Scientist: The target is the VapC45 PIN-like domain-containing protein from Alphaproteobacteria: MAKLTFYFDRCFGKRLPEFLERANPPFSVEHQHNKRNRFPQDMSDDAWLKICGERGWVAFTHDSKFQHLEVEALAIKQHKVAGFAIWGAQMPTWDKVCLFVRGYPKMMEIIKSEKPPYLYRLRSNARLVKVNLR

The starting minibinder is: SAIARLAAKVERKIAKLVAQISTFGKKDHRIQKKNRKGEATDEELAELDRIADRLARKLHRLMKLVARLVAMILEARRRQ

Predicted complex (target, then binder):
Amino acid sequence: MAKLTFYFDRCFGKRLPEFLERANPPFSVEHQHNKRNRFPQDMSDDAWLKICGERGWVAFTHDSKFQHLEVEALAIKQHKVAGFAIWGAQMPTWDKVCLFVRGYPKMMEIIKSEKPPYLYRLRSNARLVKVNLR
Amino acid sequence: SAIARLAAKVERKIAKLVAQISTFGKKDHRIQKKNRKGEATDEELAELDRIADRLARKLHRLMKLVARLVAMILEARRRQ
């Protein structure tokens, strides 16, 4: 099977996915600013999650407000997306990078054992908690 | 068990690398703040490049260790 791809939501900017990509990880890195995709600058949450569902990309975002999570959760359900979200307040980019890497083993277990759609919250202690999508 | 001891050793190496990345990340953060204000010297900009290279190498090693840990977890599950 093809190499796993993580898509990092625009809320991370380009520094986080660029650092991860520079580390030559065992997965492909995608994000809105990756020029090879030619994504529109004003792409909606539904639009990028639809792309993730269509391409089999694992969505990674940051849940800082219930409003955003509710919209994203609906799109995740509709587009059959495998989704993960950092839960909590903003933190420095390198702490987000470390949190992603610390959570990676459990995310891989979920990815290999569960069929989309699903959404998990990645807590600051690197624990994953499933979100009820209804 | 031998797998459990190896996994614990890998986890300790991961924690050490996370701490090292955090240390260099603080320096990166300080210089980036100066750069955004237009106050970074040419030497500080060169230091940013050196820090980025070091962080990338450490993150690469960290990702390799995490991949080993994932492999051990999956192997242990297969043997159940």
């Amino acid at each position: 099977m093809a190499k796993l791809t993580f898509y990092f939501d625009r809320c991370f900017g380009k520094r986080l996915p660029e650092f991860l990509e520079r580390a030559n990880p065992p997965f492909s890195v995608e994000h809105q600013h990756n020029k090879r995709n030619r994504f529109p600058q004003d792409m909606s949450d539904d639009a990028w999650l639809k792309i993730c569902g269509e391409r089999g990309w694992v969505a990674f975002t940051h849940d800082s407000k219930f409003q955003h999570l509710e919209v994203e959760a609906l799109a995740i359900k509709q587009h059959k997306v495998a989704g993960f979200a950092i839960w909590g307040a903003q933190m420095p980019t390198w702490d987000k990078v470390c949190l992603f890497v610390r959570g990676y083993p459990k995310m891989m277990e979920i990815i290999k054992s569960e069929k989309p759609p699903y959404l998990y919250r990645l807590r600051s202690n690197a624990r994953l908690v499933k979100v009820n999508l209804r | 068990s031998a797998i459990a001891r190896l996994a614990a050793k890998v986890e300790r190496k991961i924690a050490k690398l996370v701490a090292q990345i955090s240390t260099f990340g603080k320096k990166d953060h300080r210089i980036q703040k100066k750069n955004r204000k237009g106050e970074a010297t040419d030497e500080e900009l060169a230091e940013l490049d050196r820090i980025a290279d070091r962080l990338a190498r450490k993150l690469h090693r960290l990702m390799k260790l995490v991949a080993r840990l994932v492999a051990m977890i999956l192997e242990a599950r297969r043997r159940q």

Colleague: Every structure and effect on binding here comes from computational prediction rather than measurement.

Scientist: The first step edits the binder with Ala56Arg, Leu59Asn and Leu74Met. Is that a gain or a loss for binding?

Colleague: A large predicted loss, with no reliable placement on the target. In the parent, Leu59 on the binder's second helix rests against the target's Phe19, Leu20, Ala23 and Val97, a greasy patch that probably suits a polar amide poorly. Ala56 only grazes the target's Arg22 and Ala23, so arginine could add crowding and repulsion. Leu74 leans on the target's Lys112. The edits' separate effects are unknown.

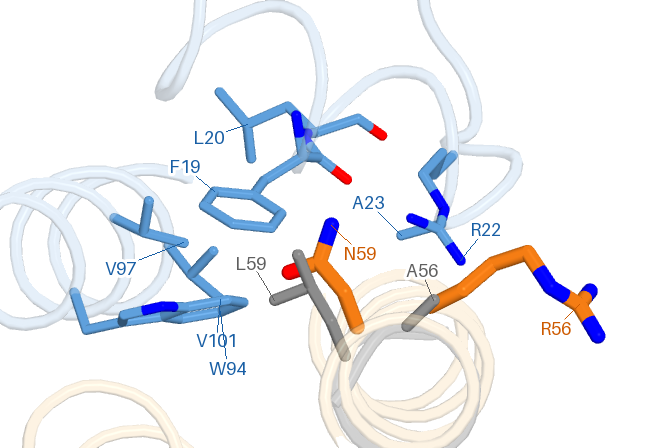
Leu59Asn and Ala56Arg overlaid on the parent's pose near target Phe19, Leu20, Arg22, Ala23 and Val97, with old side chains gray, new ones orange and target residues blue. These views use one predicted model apiece and draw its polar contacts as dashes; the discussion ignores those that don't recur across predictions.

Scientist: Should I prioritize Asp53Gly with Lys64Gln?

Colleague: There's no particular reason to; predicted binding is about unchanged, and the parent stays. Glycine gives up Asp53's salt bridge to the target's Arg22, while position 64 has no lasting contact either way. That bridge appears dispensable.

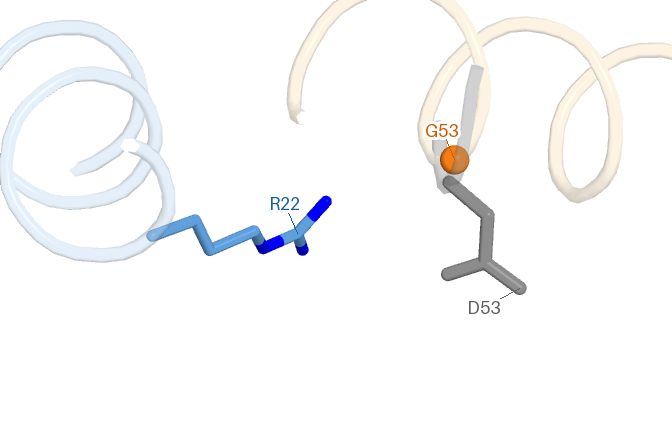
Asp53Gly beside target Arg22.

Scientist: Would Asp28Asn with Leu59Met help or hurt the interaction?

Colleague: Hurt badly, in the prediction, leaving no trustworthy pose. Asp28, on the binder's first helix, forms a salt bridge with the target's Arg15 and a hydrogen bond to its Trp94. Asparagine removes the charge that bridge needs. Methionine keeps position 59 hydrophobic but trades leucine's branched shape for a flexible chain. Either edit could be responsible.

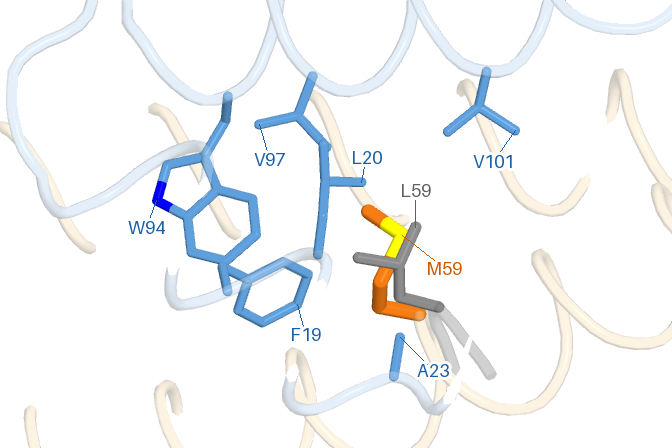
Leu59Met among target Phe19, Leu20, Ala23, Trp94, Val97 and Val101.

Scientist: Which direction does affinity move with Leu59Trp and Met63Val?

Colleague: Predicted affinity moves sharply downward, and the binder finds no dependable position. Tryptophan may be too bulky for leucine's place. One helical turn along, Met63 reaches the target's loop at Pro25, Pro26 and Phe27, as well as its Val101. Short valine probably cannot span that distance.

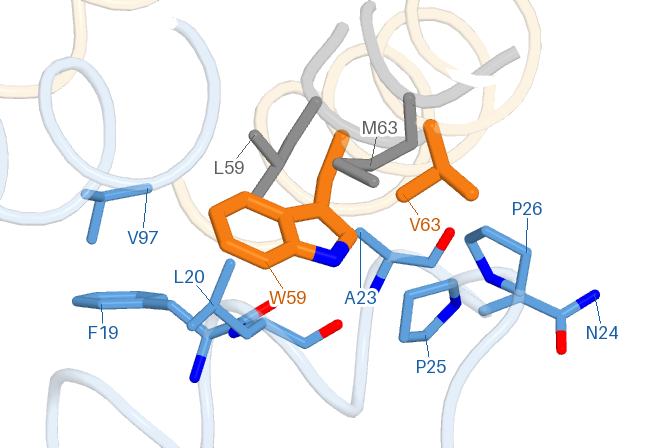
Leu59Trp and Met63Val overlaid on the parent's pose near target Phe19, Ala23, Pro25 and Pro26.

Scientist: If the binder carried Leu59Ser, Ile73Leu and Arg77Leu, would binding get stronger?

Colleague: No, it is predicted to weaken greatly, with the docking left uncertain. Small, polar serine would leave much of Leu59's hydrophobic patch uncovered. Near the helix's end, the parent's Ile73 lies against the target's Glu109, and Arg77 pairs with that acid, which leucine cannot do.

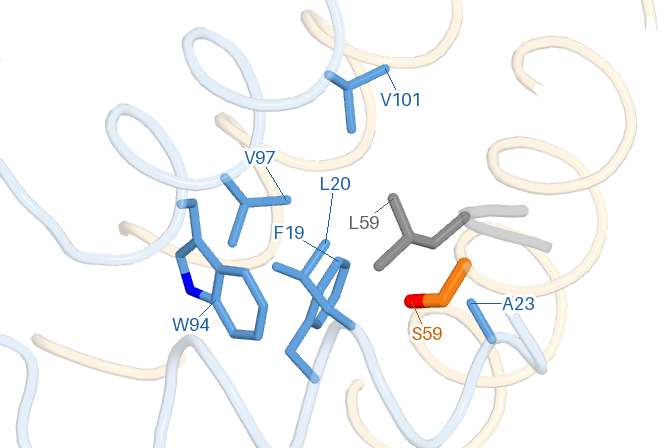
Leu59Ser among target Phe19, Leu20, Ala23 and Val97.

Scientist: Does the variant with Val18Lys, Ala56Asp and His60Ile hold on more tightly?

Colleague: No, its modelled grip is far looser, and no convincing pose emerges. Val18 sits against the target's Cys98 and Arg102, where lysine would bring like charges together. Isoleucine cannot replace His60's hydrogen bond to the backbone of the target's Ala23, and aspartate puts a charge beside the hydrophobic patch. All are plausible causes.

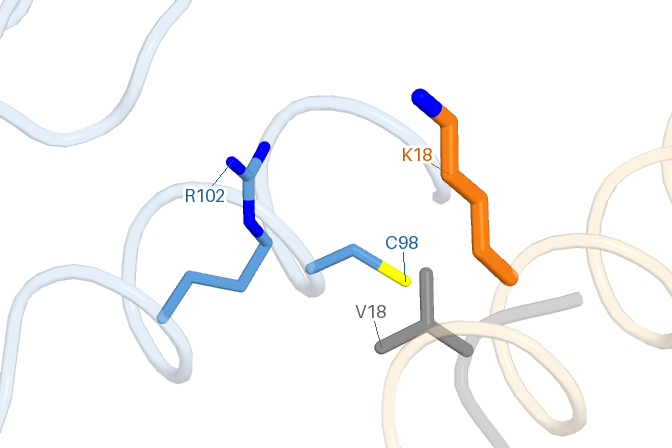
Val18Lys overlaid on the parent's pose beside target Cys98 and Arg102.

Scientist: Is Leu59Asn with Leu69Val a gain or a loss?

Colleague: A large computed loss, again without a settled pose. Leu69 only brushes the target's Pro105, so suspicion falls mainly on the polar replacement for Leu59, although valine could also weaken the helix.

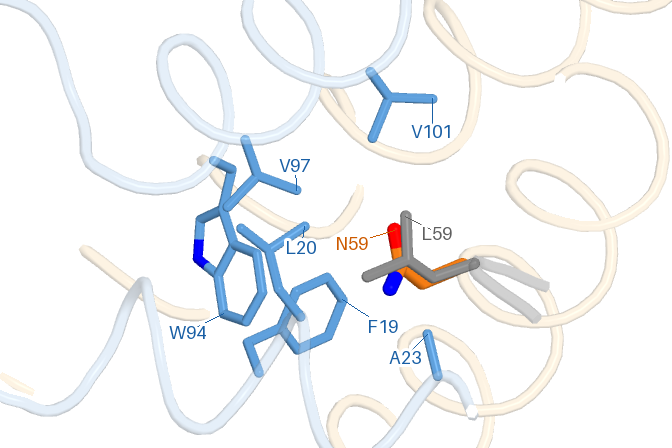
Leu59Asn facing target Phe19, Leu20, Ala23 and Val97.

Scientist: Should I prioritize Asp28Asn, Leu55Ile and Leu59Glu together?

Colleague: No, predicted binding falls steeply and the placement is unreliable. Glutamate would bury a charge in the hydrophobic patch, and asparagine again removes the charge facing the target's Arg15. Isoleucine also reshapes the spot where Leu55 meets the target's Trp94.

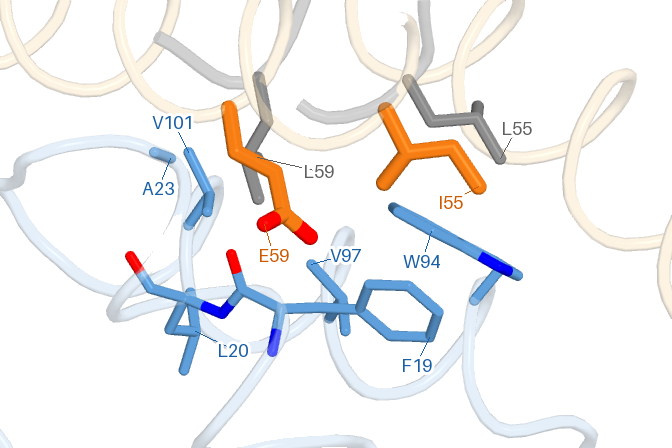
Leu59Glu and Leu55Ile overlaid on the parent's pose near target Phe19, Trp94 and Val97.

Scientist: Would Leu74Val with Arg77Glu help or hurt?

Colleague: They are predicted to hurt, though the binder still docks. Leu74's contact with the target's Lys112 and Arg77's salt bridge to its Glu109 both vanish, and neither replacement finds a steady partner. Shorter reach and reversed charge may explain that. The binder's Val66 also slips from the target's Val101 and Tyr104 toward Arg102.

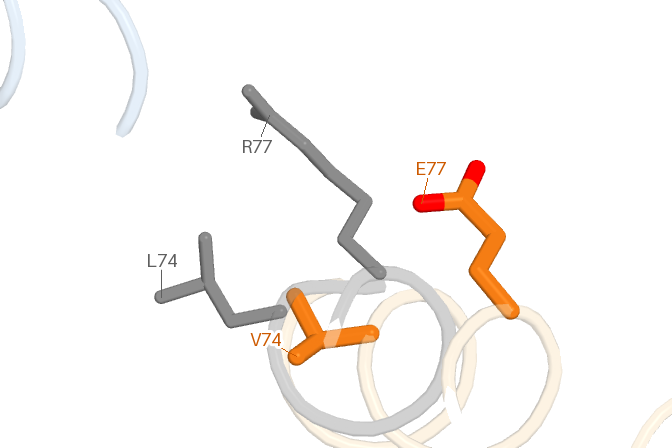
Arg77Glu and Leu74Val with the parent overlaid on the new pose, where no target residue is near enough to draw.

Scientist: Where does affinity go with Leu59Ser and Leu62Phe?

Colleague: Far downward in the prediction, with no credible pose. Leu62 normally touches the target's Val101. A larger ring there evidently doesn't make up for shrinking Leu59, and it may add crowding of its own.

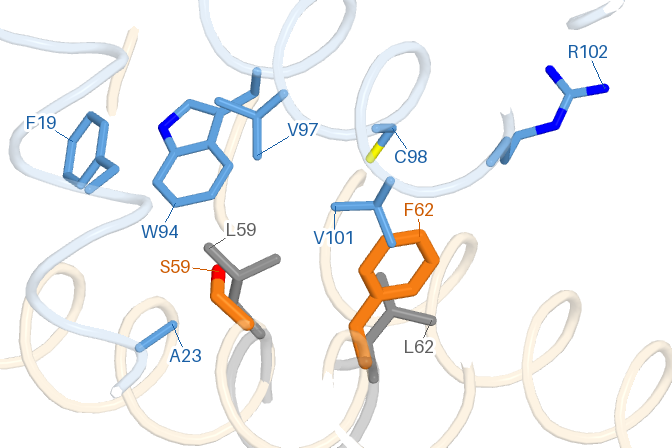
Leu59Ser and Leu62Phe overlaid on the parent's pose near target Phe19, Val97 and Val101.

Scientist: With Asp28Phe, Asp53Glu and Met63Arg, would binding get stronger?

Colleague: No, it is expected to be much weaker, and the docking is unresolved. Phenylalanine can make neither of Asp28's polar bonds, while arginine brings charge to Met63's nonpolar site. Asp53Glu seems the least likely cause, since it keeps the charge at a position that tolerates even glycine.

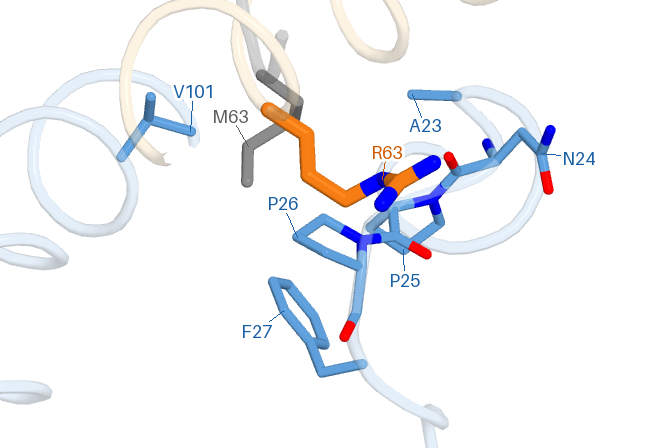
Met63Arg overlaid on the parent's pose near target Pro25, Pro26, Phe27 and Val101.

Scientist: Does the variant with Ile3Thr, Asp53Gly and Arg54Met hold on more tightly?

Colleague: Yes, its predicted grip is tighter, and it becomes the parent. None of the new residues holds a steady target contact, and the bridge from position 53 to the target's Arg22 goes. Elsewhere, the binder's Ser22 gains a hydrogen bond to the target's Asp95, while Asp28 loses its bond to Trp94. Asp53Gly was part of a neutral pair earlier, so the other edits may matter, but the contacts don't show how.

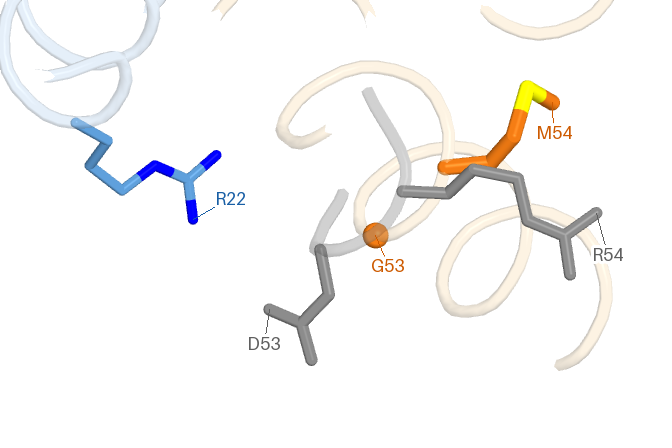
Asp53Gly and Arg54Met near target Arg22.

Scientist: Is adding Arg68Lys and Val70Arg a gain or a loss?

Colleague: A predicted gain, and both carry forward. Val70 lay against the target's Tyr104, Pro105 and Met108. Arginine keeps Pro105, rests along Lys106 despite their like charges, and reaches Glu109 for a salt bridge. Its long stem and charged tip seem to suit this mixed surface. Position 68 stays out of contact, so Val70Arg is the likelier contributor, though it isn't tested alone.

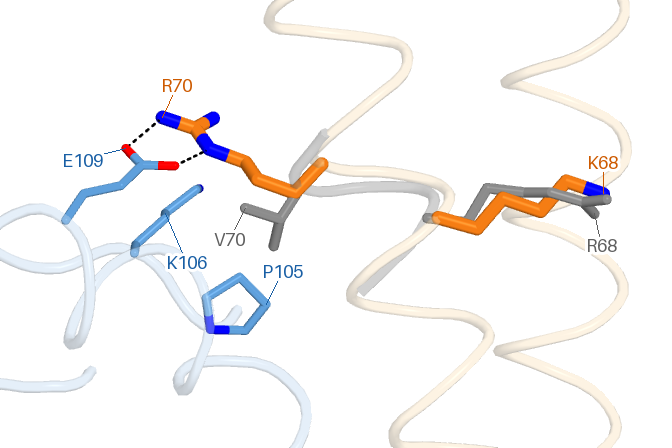
Val70Arg and Arg68Lys near target Pro105, Lys106 and Glu109, with the parent overlaid on the new pose.

Scientist: Should I prioritize adding Ala2Pro and Lys13Val?

Colleague: Yes, predicted binding rises greatly, making this the new parent. Neither position has a steady target contact before or after, but the binder shifts. Its Ile14 now meets the target's Arg102 and Pro105, and Val18 gains Val101. Meanwhile Leu55 leaves the target's Trp94, and Leu59 leaves Leu20 and Val97. Closer engagement of the first helix may underlie the gain, though the contacts don't explain why these edits cause the shift.

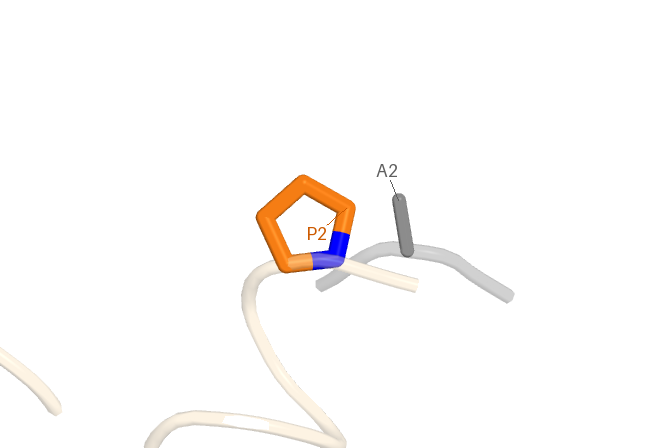
Ala2Pro with the parent overlaid on the new pose, where no target residue is near enough to draw.

Scientist: Would Val18Leu, Ala56Tyr and Arg77Ile help or hurt?

Colleague: Hurt considerably, by prediction, so the parent stays. Leu18 keeps the target's Cys98 and Arg102 but loses Val101. Ala56 now nestles against the target's Phe19, Arg22 and Ala23; tyrosine trades Ala23 for Trp94 and hydrogen-bonds to Arg22. However, the binder's Asp49 loses its salt bridge and backbone hydrogen bond with that arginine. Position 77 is out of contact either way. The larger side chains may disturb a close fit.

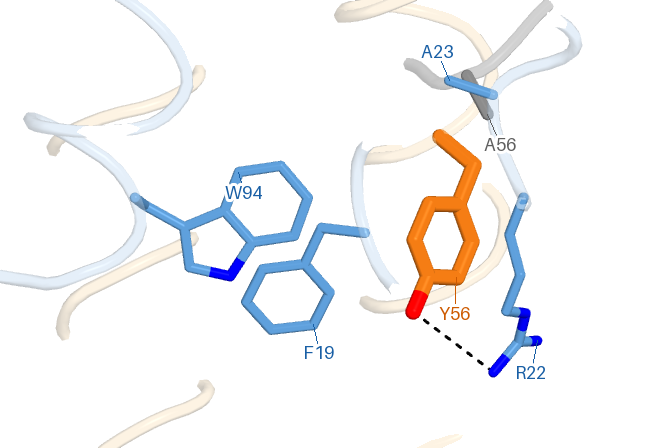
Ala56Tyr among target Phe19, Arg22, Ala23 and Trp94.

Scientist: Which way does affinity move with Leu17Phe, Phe24Ile and Gly53Ala?

Colleague: Steeply downward, as modelled. Isoleucine loses Phe24's contact with the target's Trp94, Phe17 loses Leu17's faint touch on Val101, and position 53 still just skims Arg22. The binder shifts, regaining the earlier contacts of Leu55 and Leu59 while giving up those Ile14 and Val18 had gained. The aromatic ring at 24 may help hold the parent's pose, but that edit isn't isolated.

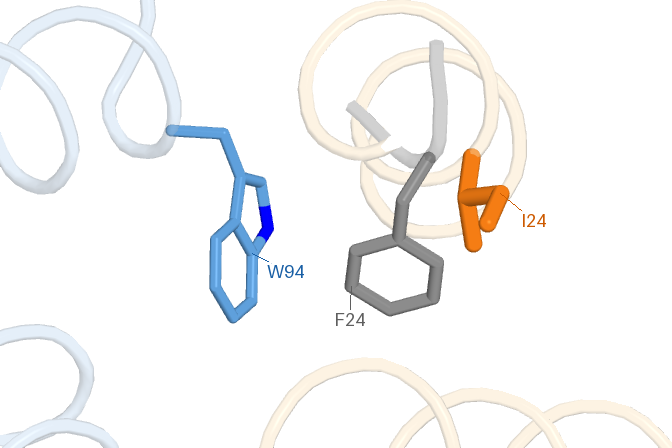
Phe24Ile beside target Trp94.

Scientist: So which design is best overall?

Colleague: The one carrying Ala2Pro, Ile3Thr, Lys13Val, Asp53Gly, Arg54Met, Arg68Lys and Val70Arg. It is predicted to bind far better than the start, with a confidently modelled interface: SPTARLAAKVERVIAKLVAQISTFGKKDHRIQKKNRKGEATDEELAELDRIAGMLARKLHRLMKLVAKLRAMILEARRRQ

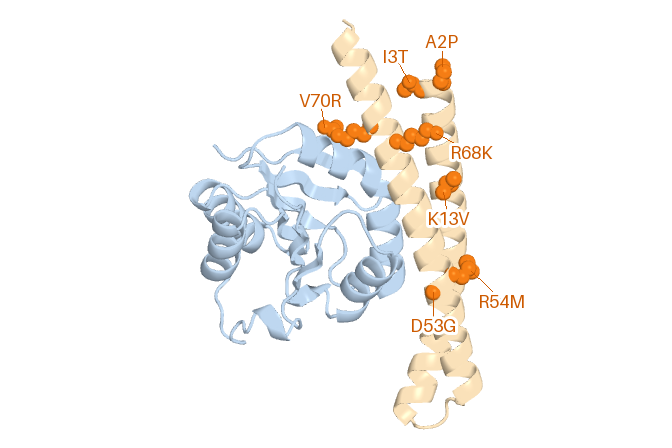
The final complex, with the target pale blue, the binder pale orange and side chains that differ from the start as orange spheres.

Scientist: What does this target want from a binder?

Colleague: The predictions favor hydrophobic contact from both helices. On the first, Ile14, Val18, Ile21 and aromatic Phe24 cover the target's stretch from Trp94 to Pro105. On the second, Leu55, small Ala56 and Leu59 cover its Phe19 and Ala23, long Met63 reaches its Pro25 to Phe27 loop, and Val66 meets its Tyr104 and Pro105.

Around that core, they favor acids at binder positions 28 and 49, facing the target's Arg15 and Arg22, and a hydrogen-bonding His60 by the backbone of its Ala23 and Asn24. Arginine suits position 70, though it ends up against the target's Lys112 without its earlier salt bridge. Positions outside the interface matter too, apparently by influencing the pose.

They argue against charge in the hydrophobic core, extra bulk at 18 or 56, and losing Asp28 or Phe24. Above all, they favor keeping Leu59: every variant replacing it fares far worse, although each carries other edits as well.